Designing a minibinder against a bacterial macro domain

A tyrosine sits on the last strand of the target, a bacterial macro domain-containing protein, offering a broad aromatic ring among aliphatic neighbours. The backbone along that strand is available for hydrogen bonding, and a nearby helix presents both hydrophobic and charged side chains. The binder facing this site is an 88-residue minibinder. All structures and binding effects described here are predicted by a model, not measured in a laboratory.

Target sequence: MDALAHGCNCAGAMGRGIAVEFKRRWPQMYEEYRARCRSGELTLGKVFPWQTEDRWIYNLGTQAHWRTRAELTAVVSSVELMLTHAAEHGVRSIAMPRIAAGLGGLEWHDVEAAIAPAVAAHEITVVVYQLP

Starting binder: LTEKKRQALKKARIELQIAEAALDIAEKLRENGIDVAGVIATGPVKVPGFDFAKYDDEYFEDEDFDEDYENVPFTVTIEILGGRISAR

Structure prediction before any mutation:
């Protein structure tokens, strides 16, 4: 079992970056994500896992709102929750962008260093990709 | 659908395709017991019918992507973090 992950705001919009393609591919996931934002179930530092036919998708609550910066503590917490869920569900590989960097406003080096202990604590391969 | 929005959607689609390819690479390395660390791929790459440099912040077009393809690379980076098939 493998998975895709990406960073999300907690205000219910997937209108920029790779999130646009996640919304297009999985519109039911997007509707549930919106519902969880409205109910307060998806907040900073939480994760919303969604199972597709083939893989999991992890929606990481890294920003309070699309107009705010990502928060490093929320990144760490959401990644820890993702990895815990992944381990419980037999996920062996996760691909994600440089979450919280770029549009999220954090430096990738800081994000990478902050999540490194959580990644090292699990036997899950985390693959990070970047496009310009 | 504006041209800027159309290019953003295409970039997002390509990015997800790269994410899926990265998963395939990680799985093949694990299946073969190959332990790698850090950046496993980086460099200029061409995507047929897409020109990241030509369409970054403004674009004008009247032709198909395939017919207008330019030899302008973009850089893709794939990195394995502290996973089973990488070392840190």

The tyrosine is target Y129, and E15, I18 and A19 of the binder's first helix lie against it. From the same helix, L16 and L23 pack against the target and E20 forms salt bridges. The binder's second strand pairs with the backbone of target V126, V128 and Q130. Each round makes changes to the template, the best binder so far, which is initially the starting design.

In round 1, R13→L + L81→M is predicted to bind worse. Binder R13 lies against target E21, though near the like charge of R24, while binder L81 packs against target E112, V126 and V128. The variant cannot be placed reliably, so its contacts are unknown and neither change can be singled out.

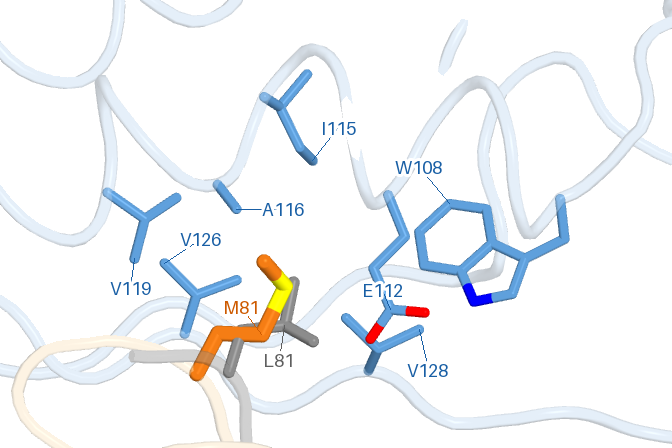
L81→M, with the old side chain in gray, the new one in orange, and target residues including E112, V126 and V128 in blue. The close-ups each come from a single predicted structure, whose polar contacts are dashed; the discussion ignores those that don't recur across predictions.

With R13→K + L16→N + E20→K + R88→Q in round 2, the modelled interface deteriorates sharply. In the template, L16 nestles among target I18, E21, F22, R25 and W26, and binder E20 pairs with target R25 and R55. No dependable binding arrangement emerges, plausibly because asparagine puts a polar amide in a greasy patch and lysine turns attraction to the arginines into repulsion.

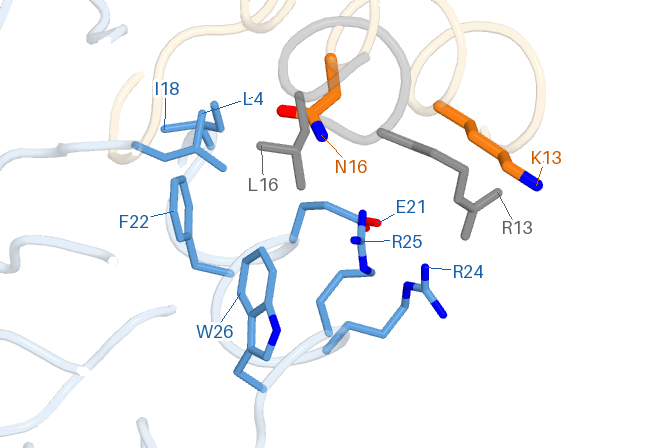
L16→N and R13→K, overlaid on the template's pose near target E21, F22, R24 and W26.

Round 3 brings L9→Y + E15→R + A19→P + I78→T, which is predicted to bind far worse. Binder E15 and A19 both rest on target Y129 in the template. The variant's position is uncertain, but proline is a reasonable suspect: lacking a backbone amide hydrogen, it tends to disrupt a helix.

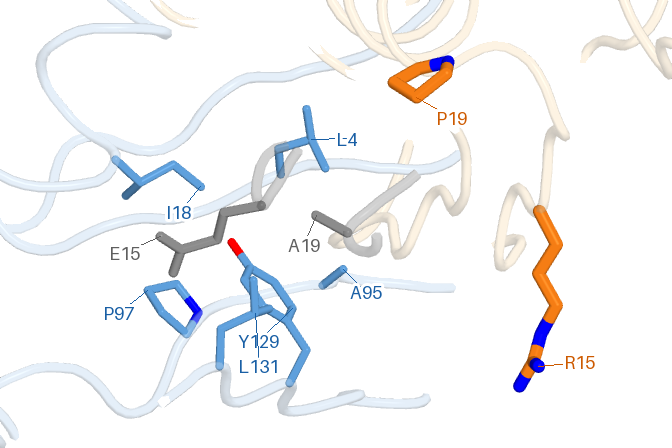
E15→R and A19→P, overlaid on the template's pose beside target I18, Y129 and L131.

The modelled interface deteriorates with L23→N + F52→I + E79→K + R88→W in round 4. The template's L23 sits among target D2, L4, S93, I94 and A95, and its F52 meets target L131. Losing leucine's nonpolar surface may be costly, though there is no trustworthy placement to confirm it.

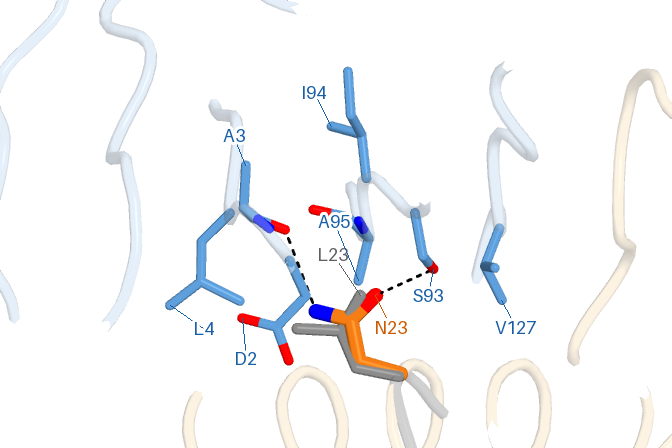
L23→N among target D2, L4, S93, I94 and A95.

Round 5, A19→S + L23→Q + R84→Y + R88→K, is also predicted to bind worse. Binder positions 19 and 23, which face target Y129 and L4 respectively, both turn polar. Burying polar groups costs energy unless they find hydrogen-bond partners, which could be why the variant has no settled position.

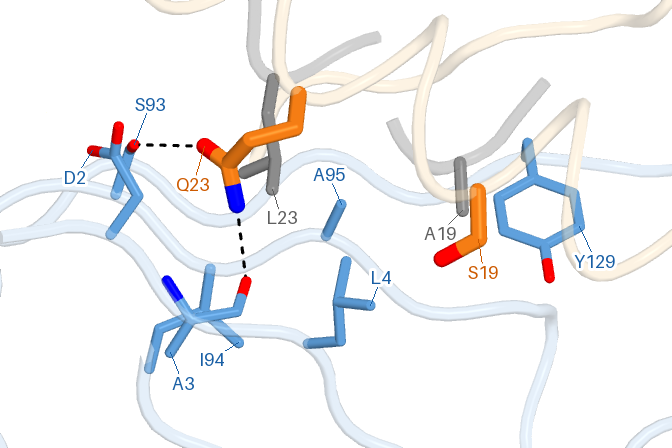
L23→Q and A19→S near target L4, I94, A95 and Y129.

After A19→Y + L23→Y + E79→V + G83→H in round 6, the design is predicted to bind much worse. The same helix positions now carry large rings, which may crowd the target, but the new contacts cannot be assigned. The starting design is still the template.

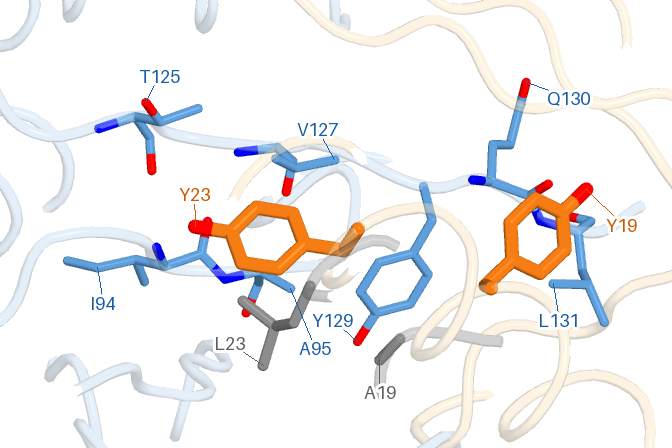
L23→Y and A19→Y, overlaid on the template's pose by target I94, A95, V127 and Y129.

Round 7 makes D35→N + G43→M, and the modelled interface improves greatly. Neither original residue has a steady target contact. Binder N35 now just grazes target T125, whereas binder M43 packs against target V127 and Y129 and makes backbone hydrogen bonds with V128 and Q130. The binder shifts, so its first strand takes up partners previously held by its second. Its I40 gains target I115, while its K11 loses a hydrogen bond to target P132.

Backbone pairing needs no particular side chain, so replacing flexible glycine may help by steadying the strand as well as by adding packing. The two changes are not separated here, and both enter the new template.

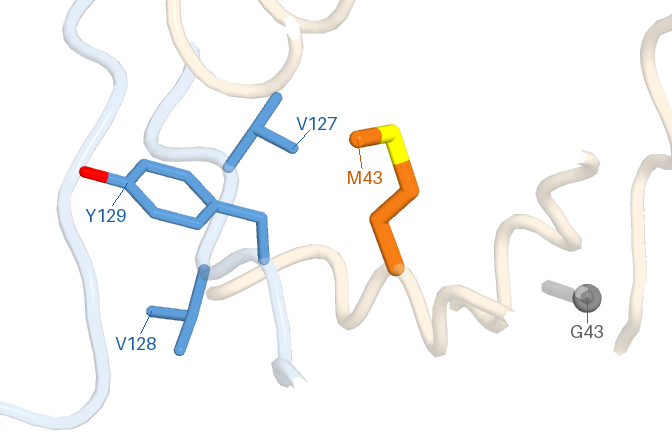
G43→M beside target V127, V128 and Y129, with the old binder overlaid on the new pose.

In round 8, V36→A + F52→A is predicted to bind worse than this new template. Binder V36 packs against target T125 and hydrogen-bonds to it through the backbone, while binder F52 covers target L131 and P132. Neither alanine keeps a steady contact, and the binder shifts. Trimming both side chains seems to loosen its hold at either end of the target strand.

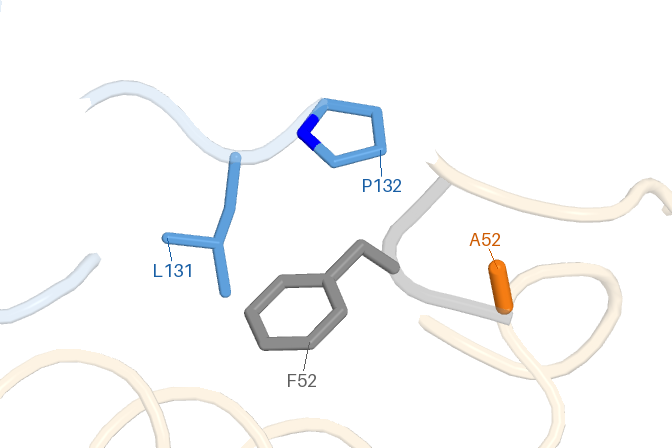
F52→A next to target L131 and P132.

Round 9 combines V36→A + M43→G, and the modelled interface deteriorates. Binder position 36 again lets go of target T125, and the restored glycine retains neither methionine's packing nor its backbone pairing. The binder moves, which fits a role for M43 in setting the arrangement, although V36→A prevents a clean test.

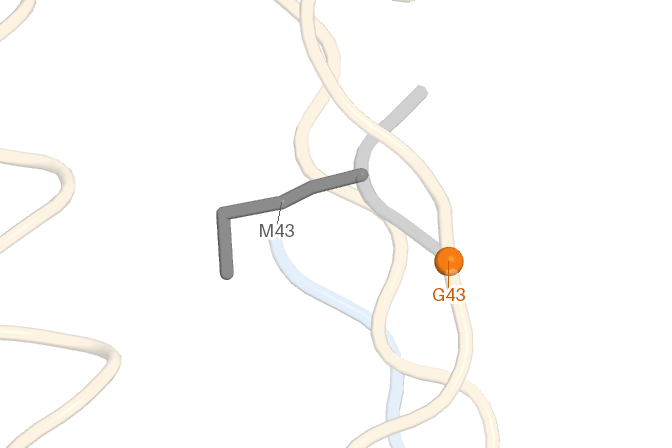
M43→G, with the old binder overlaid on the new pose and no target residue close enough to draw.

With A19→I + G38→L, the round 10 design is predicted to bind worse. Binder I19 reaches beyond target Y129 to L4, F22, A95 and M96. However, binder position 38 loses its backbone hydrogen bond with target I124, and binder E20 loses its salt bridge to target R55. Extra packing apparently does not make up for the polar interactions given away.

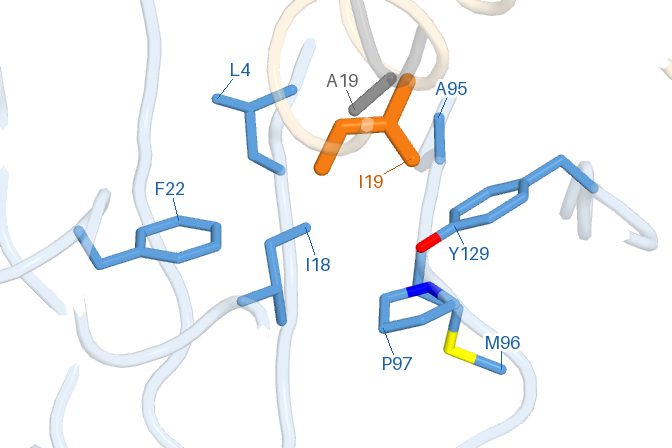
A19→I among target L4, F22, A95, M96 and Y129.

For D24→E + V36→A + M43→L + P44→R in round 11, the modelled interface deteriorates. None of the new residues holds a steady contact. The binder shifts and its T77 pairs with target Q130 again, suggesting a drift toward the starting arrangement. A hydrophobic residue at binder position 43 is thus not enough to keep the first strand paired alongside these other changes.

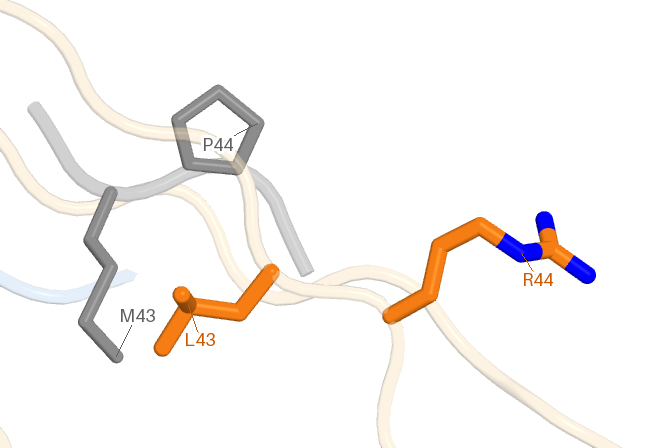
M43→L and P44→R, with the old binder overlaid on the new pose and no target residue near enough to show.

Round 12 introduces R13→T + A22→Q + F52→Y + F65→L, and predicted binding is essentially unchanged. Binder T13 replaces a salt bridge to target E21 with a hydrogen bond and removes a positive charge near target R24. Binder Q22 hydrogen-bonds to the backbone of target V128 and Y129, binder Y52 keeps phenylalanine's partners, and binder L65 meets target V20 and K23. Losses elsewhere, such as binder I18 against target L131, may offset these gains. The template stays as it is.

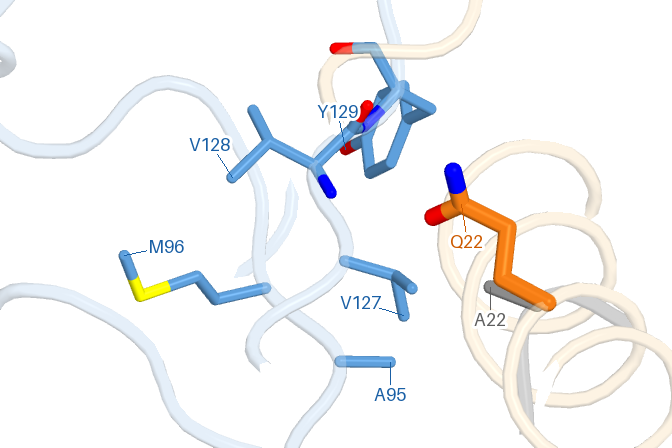
A22→Q beside target V127, V128 and Y129.

In round 13, L16→E + M43→N is predicted to bind far worse. A charge replaces the leucine lying against target F22 and W26, and a short amide replaces the methionine on target V127 and Y129. No reliable complex is predicted, probably because nonpolar packing is sacrificed at one or both sites.

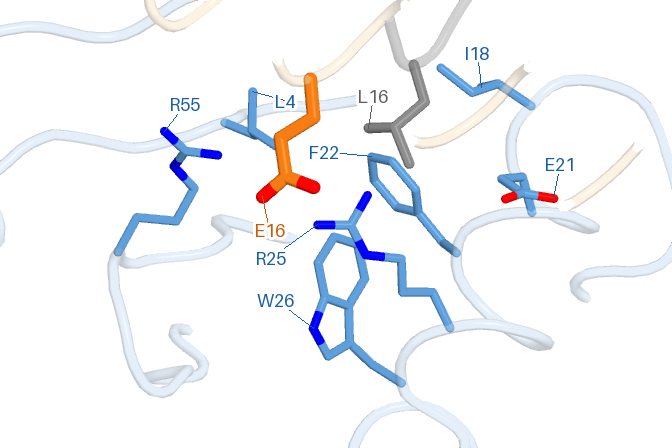
L16→E, overlaid on the template's pose near target E21, F22, R25 and W26.

Round 14 makes T42→I + P44→Q + V76→A + L81→N, and the modelled interface improves. Binder I42 keeps threonine's contact with target Q130 and adds V128, while binder Q44 packs against target Q130, which proline only brushes. Isoleucine suits both a strand and a valine neighbour, and removing proline may ease strand geometry, though neither effect is isolated. Binder positions 76 and 81 have no steady contact before or after. Elsewhere, binder D62 gains a salt bridge with target K23, and binder M43 loses target V127. All four changes pass into the template.

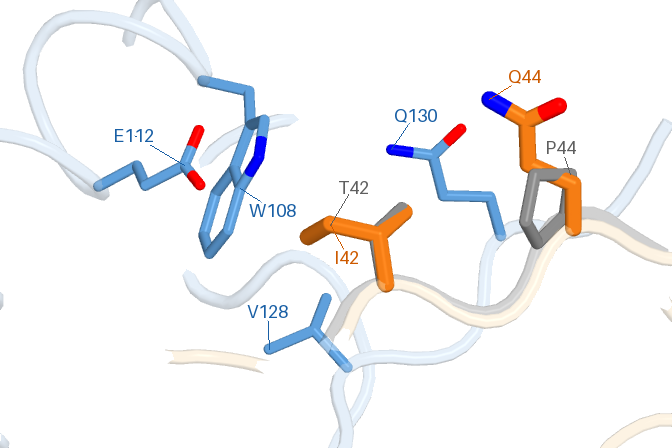
T42→I and P44→Q near target W108, E112, V128 and Q130.

With A37→V + E67→A in round 15, the design is predicted to bind worse. Binder V37 adds target I124 to alanine's contact with E123, and binder position 67 gives up a faint touch on target R24. Binder Q44 also leaves target Q130, and binder E61 loses its backbone hydrogen bond to target K23. These losses may matter, since the contacts at the changed positions explain little.

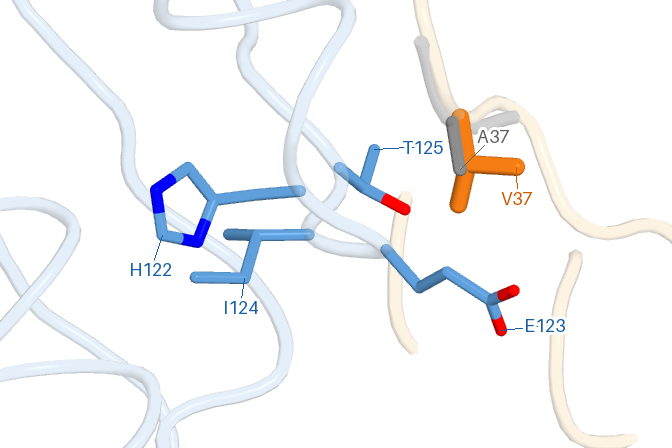
A37→V beside target H122, E123, I124 and T125.

Round 16 applies L23→N + A37→L + V47→Q + E58→Y, and the modelled interface deteriorates severely. Binder L23 spans target D2, A3, L4, R55, S93, I94 and A95, whereas asparagine keeps only D2 and a hydrogen bond to the backbone of A3. Contacts at the other changed positions differ little, making the emptied pocket the likeliest cause.

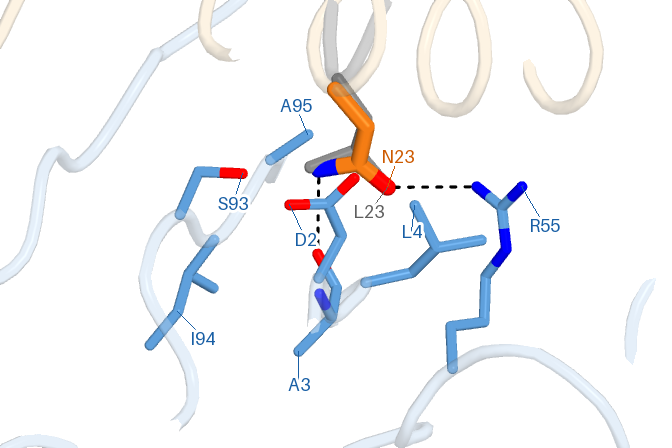
L23→N among target D2, A3, L4, R55 and I94.

The best design overall is the round 14 template, which carries D35→N + T42→I + G43→M + P44→Q + V76→A + L81→N and is predicted to bind far better than the start, with a confidently modelled interface.

Final binder: LTEKKRQALKKARIELQIAEAALDIAEKLRENGINVAGVIAIMQVKVPGFDFAKYDDEYFEDEDFDEDYENVPFTATIEINGGRISAR

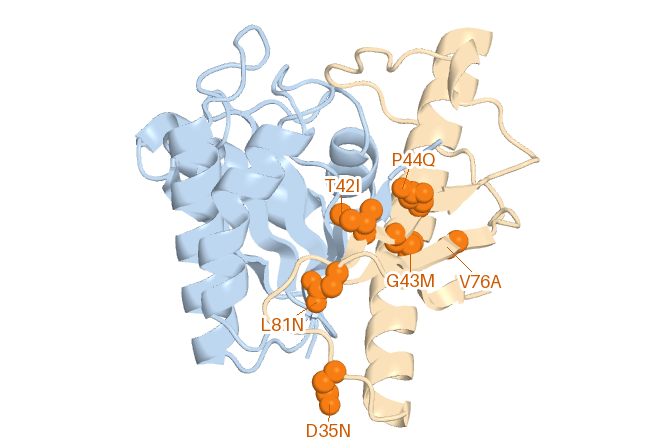
The whole final complex, with the target in pale blue, the binder in pale orange and side chains that differ from the start as orange spheres.

For this target, the predictions favor a binder that combines a paired strand with a closely packed helix. Binder A41, M43 and V45 pair with the backbone of target V126, V128 and Q130, supported by hydrophobic side chains at binder positions 40, 42 and 43. At the ends of the target strand, they favor binder V36 by target T125 and an aromatic ring at binder position 52 over target L131 and P132.

On the binder's helix, the favored pattern is leucine at 16 and 23, a small alanine at 19 against target Y129, and an acidic residue at binder position 20 facing target R25 and R55. The binder changes to avoid are polar residues at 16 or 23, tyrosine at 23, proline, serine or bulk at 19, a positive charge at 20, alanine at 36 or 52, larger side chains at 37 or 38, and glycine, leucine or asparagine in place of M43. Each of these appears only alongside other changes, so the recurring patterns at binder positions 16, 19, 23, 36 and 43 are the firmest guide to what the predictions favor.